# Substitutions in a minibinder against the ATP synthase epsilon chain

One phenylalanine supplies the only aromatic ring at this site on the ATP synthase epsilon chain from Eubacteriales. It lies on a strand surface with threonine, valine and isoleucine, bordered by charged residues. The binder is a 64-residue minibinder with two helices and an acidic N-terminal tail. All structures and binding outcomes here are computed, not measured.

Target sequence: MAEAKIRLRIVTPSKELYNDNADMVIMRGTSGDIGVLKGHQPLTTTLGYGLLKIKNGEKELISTLFGGFVDVQPDVITIITDSAEWLDDIDIKRAEDAKKRAEERLNSKDANIDFLRAELALKRANLRINSKR

Starting binder: DDDDDDDDEGDEELAREILALLEALLEKVEKGESEYSSPKRRKIIAEIRKMMRRVERRLRRRQQ

In the starting model, binder L22, L25, E47, I48 and M51 surround that ring, target F69, while I18, L21, L22 and M51 cover target I80. Binder E17, K28 and R54 form salt bridges with target R9, D71 and D82, respectively. Each candidate is compared with the parent sequence, the best design up to that point. Substitutions always refer to the binder.

## D1M/D11M/Y36L

After D1M/D11M/Y36L, the binder is predicted to bind more loosely. In the loop between the helices, Y36 packs against target T44 and hydrogen-bonds to its backbone, whereas L36 does neither. Position 11 loses its backbone hydrogen bond to target P13, and position 1 stays out of contact. The binder shifts, and its L22 leaves target F69.

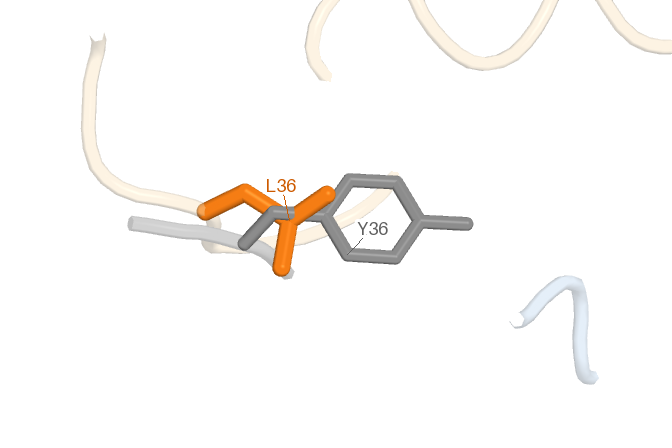
Y36L with the old binder overlaid on the new pose and no target residue near enough to draw; close-ups show old side chains in gray, new ones in orange and target residues in blue. Each close-up shows one of several predicted models, with close polar atoms joined by dashes; some don't hold up in repeat predictions, and the text doesn't count them.

## D6E/L21Y/I48P

With the parent sequence as the baseline, D6E/L21Y/I48P sharply lowers predicted affinity. No reliable binding arrangement emerges. In the parent, L21 rests on target I80 and I48 on target F69. Proline plausibly disrupts helix 2, although the bulkier tyrosine in helix 1 may also contribute.

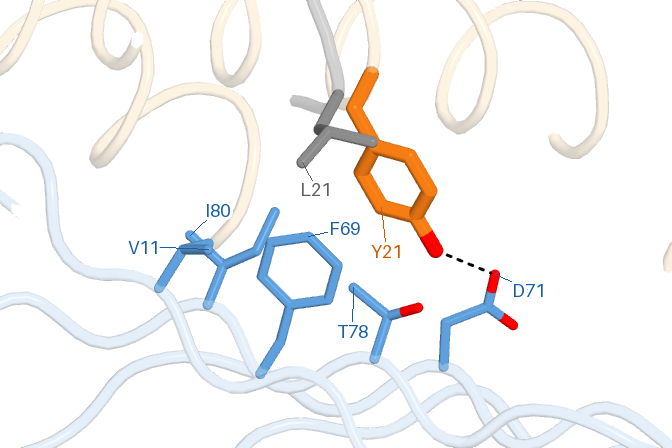
L21Y with target V11, F69, D71, T78 and I80.

## L25F/K28H/M51Y

Set against the parent sequence, the L25F/K28H/M51Y variant shows superior modelled binding. In helix 1, F25 keeps the leucine's contacts with target F69 and D71 and adds T44, T78 and I80. H28 replaces a salt bridge to target D71 with hydrogen bonds to D71 and Q73. In helix 2, Y51 stays on target F69 and I80 and hydrogen-bonds to D82.

The rings probably cover this surface more fully than the side chains they replace, though no single substitution can be credited. This candidate becomes the parent sequence.

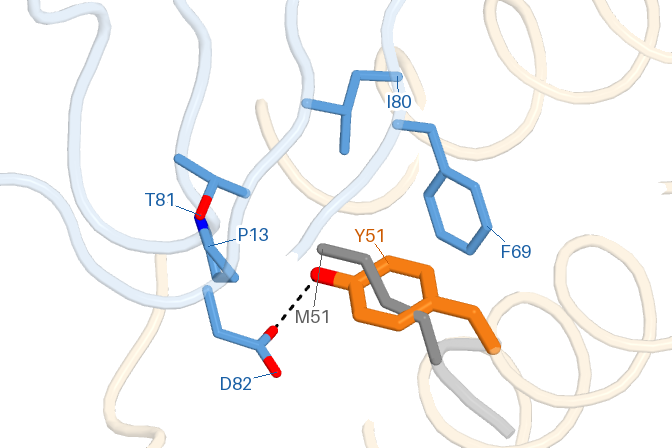
M51Y with target P13, F69, I80, T81 and D82.

## D11N/A15V/I44L

It would seem that D11N/A15V/I44L leaves predicted affinity about where it was. N11 preserves the backbone bond to target P13, which V15 now also touches. In helix 2, I44 meets only target T45, whereas L44 also reaches T44 and F69. Lost contacts, from binder Y36 to target L43 and from binder E47 to target T46, may offset these gains. The parent is retained.

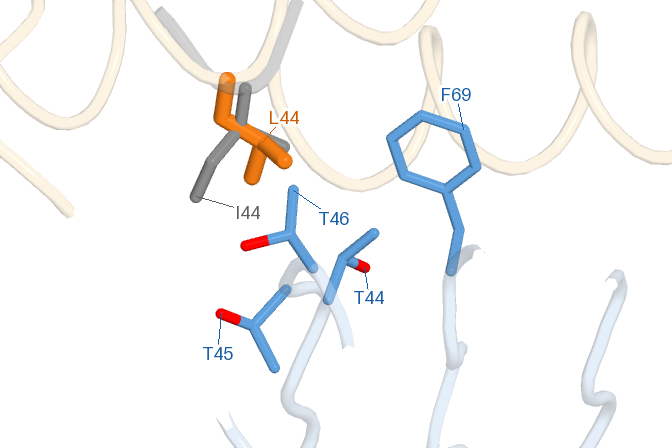
I44L with target T44, T45, T46 and F69.

## D6M/L21N/I44Y

After D6M/L21N/I44Y, the binder is expected to bind far more loosely. The complex cannot be modelled with confidence. Methionine cannot form the salt bridge that D6 makes with target R117, and tyrosine adds bulk beside target T45. Asparagine at 21 is a plausible liability, putting a polar amide where leucine covers target T78 and I80.

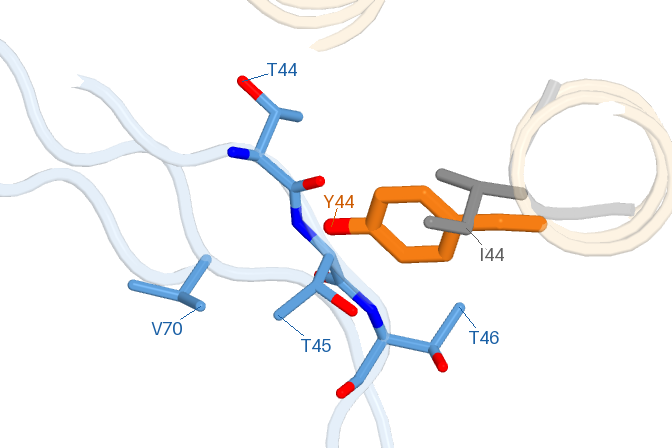
I44Y overlaid on the earlier design's pose, with target T44, T45, T46 and V70.

## V29L/Y36H/I44L

Relative to the parent sequence, V29L/Y36H/I44L keeps predicted affinity near baseline. L29 touches target T44 as valine does. H36 gives up the tyrosine's contacts with target L43 and T45, while L44 spreads across target T44, T45, T46 and F69. Either these changes balance or the loop contact matters little. None is carried forward.

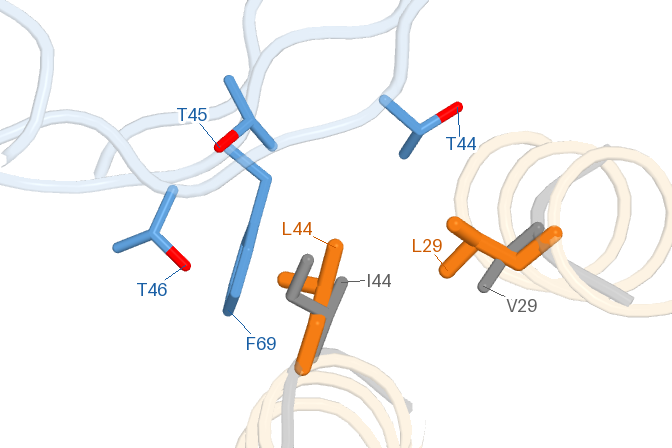
I44L and V29L with target T44, T45, T46 and F69.

## D6P/F25Y/I48L

The D6P/F25Y/I48L variant is predicted to bind far worse than the parent sequence. Y25 loses target T44 and F69, and nearby binder H28 loses both hydrogen bonds. L48 still meets target F69, while P6 trades the salt bridge with target R117 for contact with R94. The added hydroxyl at 25 may be hard to accommodate in this closely packed spot.

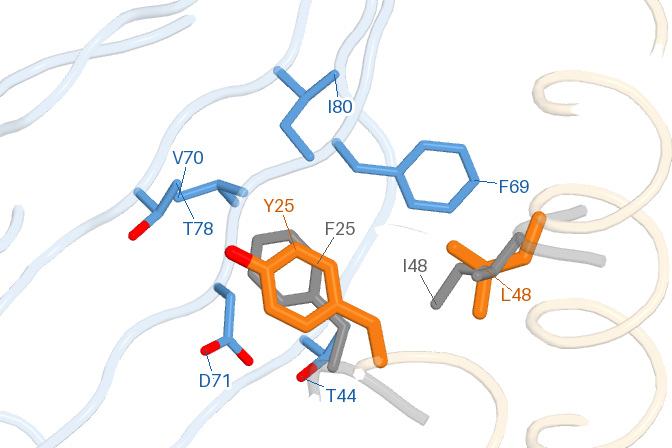
F25Y and I48L with target T44, F69, V70, D71, T78 and I80.

## E17A/Y36W/R58M

E17A/Y36W/R58M appears to leave modelled affinity much lower. A17 loses the salt bridge to target R9, and M58 loses the arginine's contact with target P13. The binder adopts a different orientation, with W36 on target V11 and P13 through E16 instead of L43 and T45. These new contacts evidently do not make up for the original arrangement.

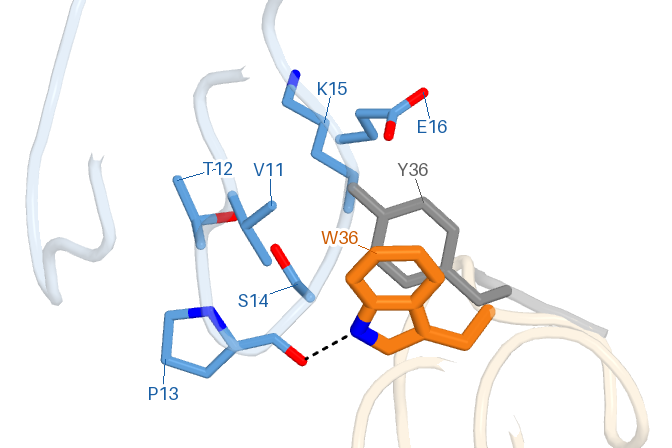
Y36W with the old binder overlaid on the new pose, beside target V11 through E16.

## D1E/I48N/R58E

After D1E/I48N/R58E, the binder is predicted to bind far more weakly. Its position on the target is uncertain. D1E is a conservative change at a residue with no steady contact. More probable causes are the polar N48, replacing an isoleucine on target F69, and the charge reversal at 58, beside target P13.

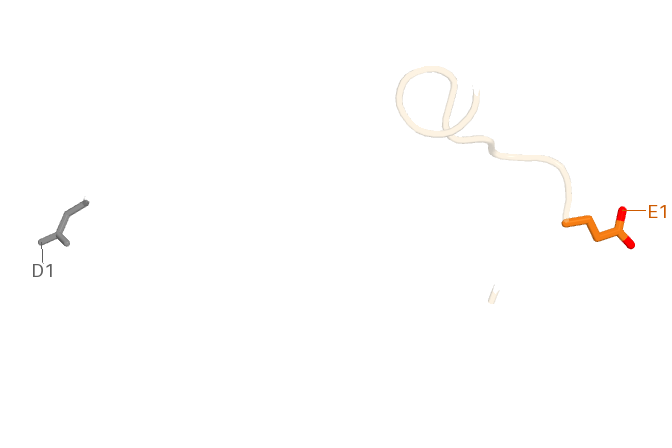
D1E overlaid on the earlier design's pose, with no target residue near enough to draw.

## D4E/L22K/R58S

Compared with the parent sequence, D4E/L22K/R58S greatly reduces predicted affinity. No dependable model of the complex results. D4 has no steady partner in the parent, and R58 touches target P13. L22, however, lies on target F69 and I80, where burying a charged lysine would probably be costly.

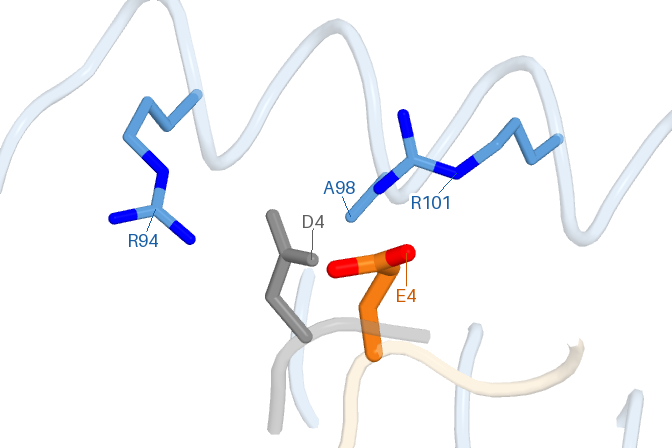
D4E with target R94, A98 and R101.

## D5E/F25N/V29Y

Against the parent sequence, the modelled binding of D5E/F25N/V29Y is far inferior. The binder finds no convincing placement. Asparagine at 25 removes the ring that spans target T44, F69, D71, T78 and I80, and tyrosine at 29 may crowd target T44. The tail change, at a residue without steady contact, seems less consequential.

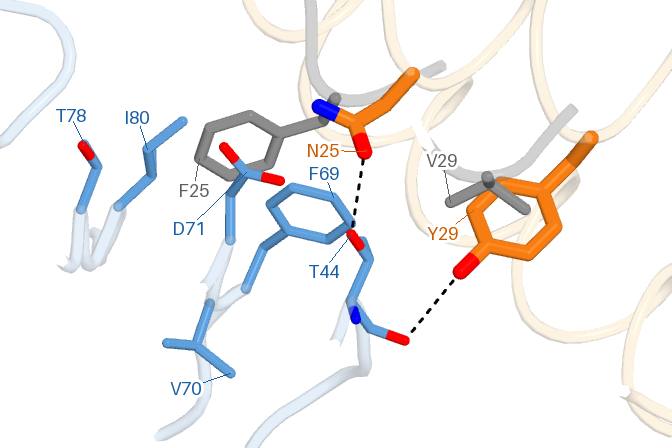
F25N and V29Y with target T44, F69, V70, D71, T78 and I80.

## L14Y/I18T/V29L

L14Y/I18T/V29L seems to leave predicted affinity essentially unchanged. Early in helix 1, Y14 lies along target S14, K15 and E16, where leucine covers P13, S14 and K15. T18 loses target V11 but keeps P13 and I80 and hydrogen-bonds to the T12 backbone, which may compensate for its smaller nonpolar surface. L29 stays on target T44. The parent stands.

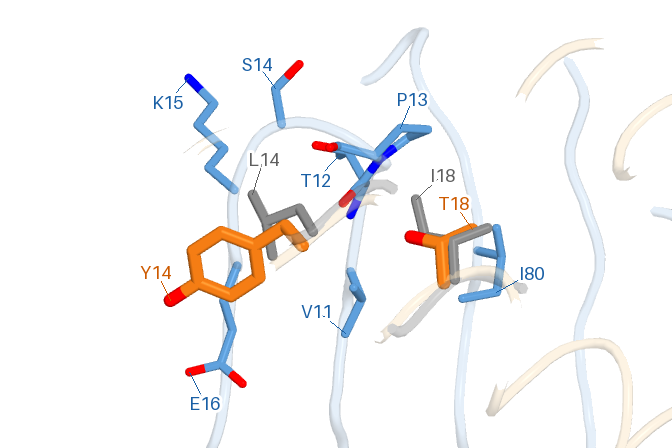
L14Y and I18T with target V11 through E16 and I80.

## L14F/I44Q/Y51H

After L14F/I44Q/Y51H, the binder is expected to bind much more loosely. The model offers no trustworthy contacts. Position 14 has already accepted an aromatic ring, so suspicion falls on helix 2. Glutamine replaces a hydrophobic side chain beside target T45, and histidine offers target F69 and I80 a smaller, more polar ring than tyrosine.

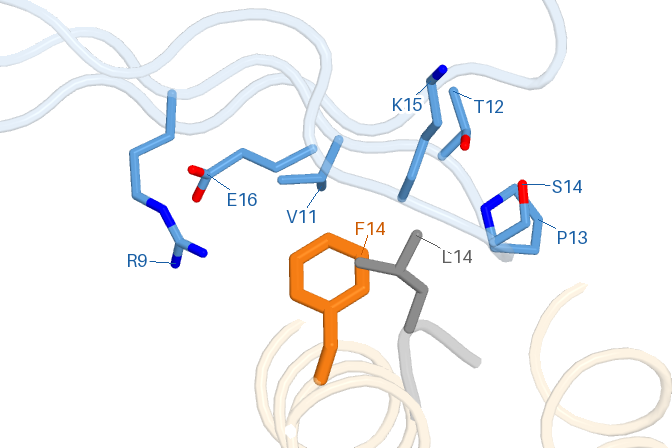
L14F with target R9 and V11 through E16.

## D6Q/I44Q/R54F

From the parent baseline, D6Q/I44Q/R54F lowers predicted affinity steeply. The binding mode is unresolved. Two charges that form salt bridges disappear, D6 to target R117 and R54 to target D82. Both candidates carrying Q44 fare badly, consistent with a hydrophobic preference beside target T45, but neither isolates it.

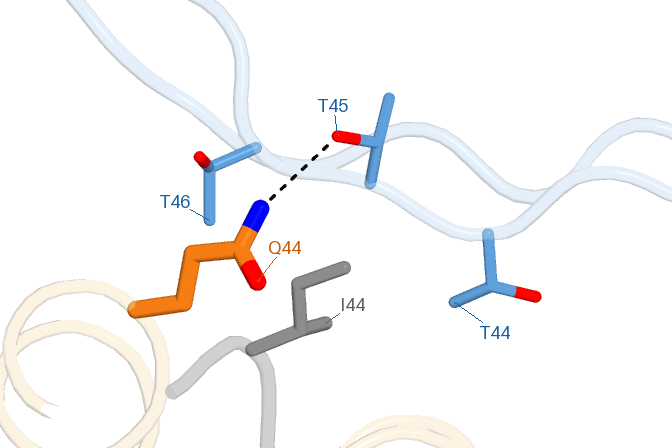
I44Q with target T44, T45 and T46.

## D2W/F25H/H28N

The D2W/F25H/H28N variant falls far below the parent sequence in modelled binding. H25 retains only target D71 from the phenylalanine's contacts, and N28 no longer engages target D71 or Q73. In the tail, W2 packs against target R105 and R117, whereas aspartate only grazes R101. That gain apparently cannot replace the contacts lost from helix 1.

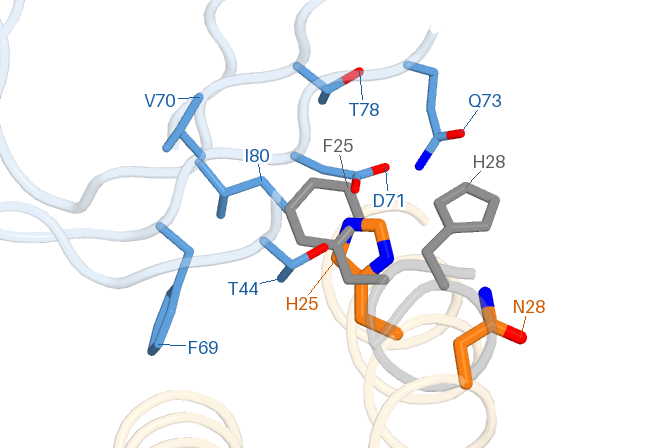
F25H and H28N with target T44, F69, V70, D71, Q73, T78 and I80.

## D6Y/L14F/H28K

D6Y/L14F/H28K would seem to leave predicted affinity at the parent's level. Y6 loses the salt bridge to target R117 and only brushes the surface. F14 keeps the leucine's contacts and adds target E16. K28 touches target D71 and Q73 and restores the salt bridge to D71, suggesting that either lysine or histidine suits this polar rim. The candidate is not adopted.

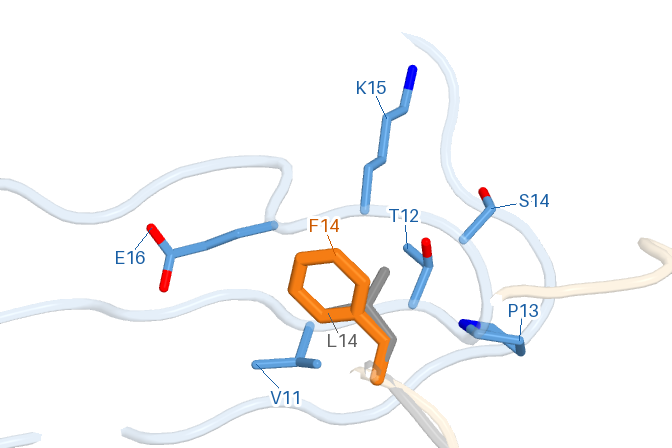
L14F with target V11 through E16.

## D2E/E9P/Y51F

After D2E/E9P/Y51F, the binder is predicted to bind about as before. F51 still covers target F69, I80 and D82 and adds T81, but lacks the hydrogen bond to D82. E2 gains a salt bridge to target R101, binder R58 gains one to target D82, and P9 loses a marginal contact with target S14. The ring at 51 appears more important than its hydroxyl, although the new salt bridges could mask a cost. The parent is kept.

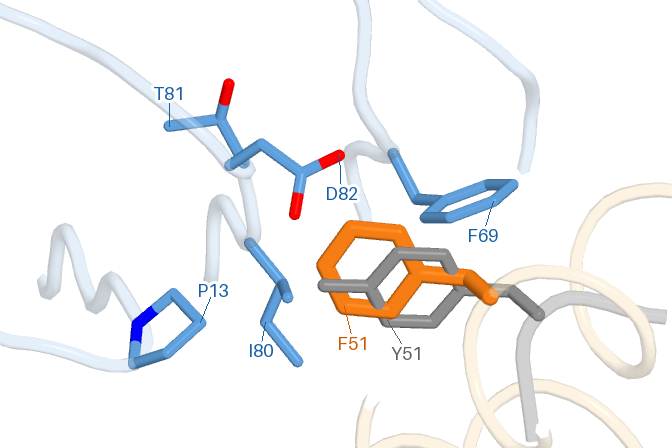
Y51F with target P13, F69, I80, T81 and D82.

## G10L/I44L/R58K

With the parent sequence as the baseline, G10L/I44L/R58K raises predicted affinity. L44 again extends from target T45 to T44 and F69. Just before helix 1, L10 only grazes target P13, much as glycine does, and K58 gives up the arginine's contact with that proline. I44L also occurs in two candidates with unchanged outcomes, so the contacts do not fully explain the gain. All three substitutions enter the parent sequence.

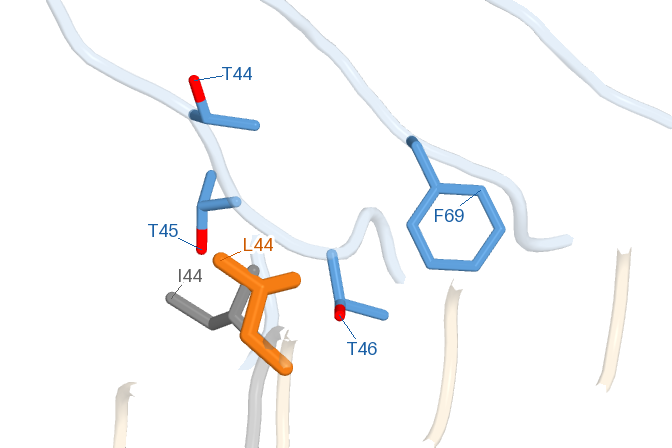
I44L with target T44, T45, T46 and F69.

## E17Y/V29L/L44S

Set against the parent sequence, E17Y/V29L/L44S shows far poorer modelled binding. Y17 touches target R9 but cannot form the salt bridge. S44 leaves target T44, T45 and F69 and merely brushes T46. L29 loses target T44, and binder E47 loses target F69. Since V29L is tolerated in earlier candidates, the lost charge and the small, polar serine are the likelier causes.

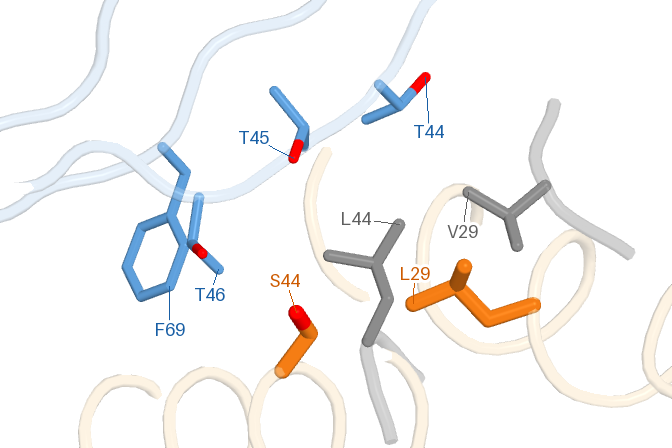
L44S and V29L with target T44, T45, T46 and F69.

## The final design

The best design carries G10L/L25F/K28H/I44L/M51Y/R58K. It is predicted to bind far better than the starting sequence, and its interface is modelled with confidence.

Final binder: DDDDDDDDELDEELAREILALLEAFLEHVEKGESEYSSPKRRKLIAEIRKYMRRVERKLRRRQQ

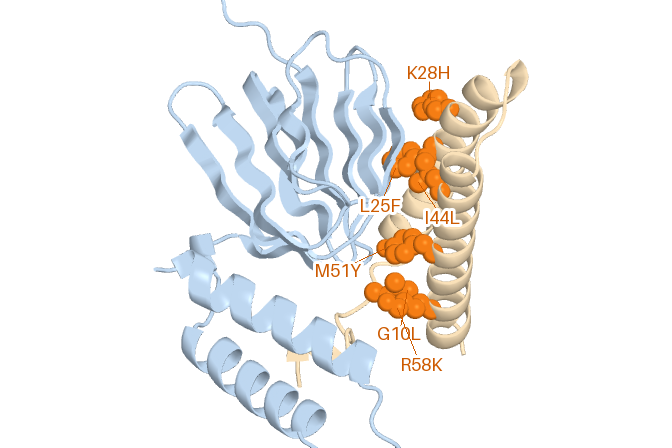
The whole final complex, with the target in pale blue, the binder in pale orange and side chains that differ from the start as orange spheres.

## What the target wants from a binder

The predictions favor hydrophobic cover over target F69 and I80. Binder F25 spans both, supported by L21, L22 and I48, with leucine at 44 and tyrosine or phenylalanine at 51. Because substitutions come in groups, these individual preferences are inferences.

At the rim, the models favor histidine or lysine at binder position 28 for target D71 and Q73, E17 for target R9, and R54 for target D82. Position 14 accepts leucine or an aromatic ring, and 18 accepts isoleucine or threonine. In the final model, binder D1, D2 and D4 pair with target R105, R101 and R124, respectively, but such tail contacts vary between candidates and seem secondary.

The changes to avoid are those that accompany large predicted losses: polar or charged side chains at binder positions 21, 22, 25, 44 and 48, including tyrosine at 25, along with histidine at 51, proline within helix 2, and removal of the charges at 17 and 54.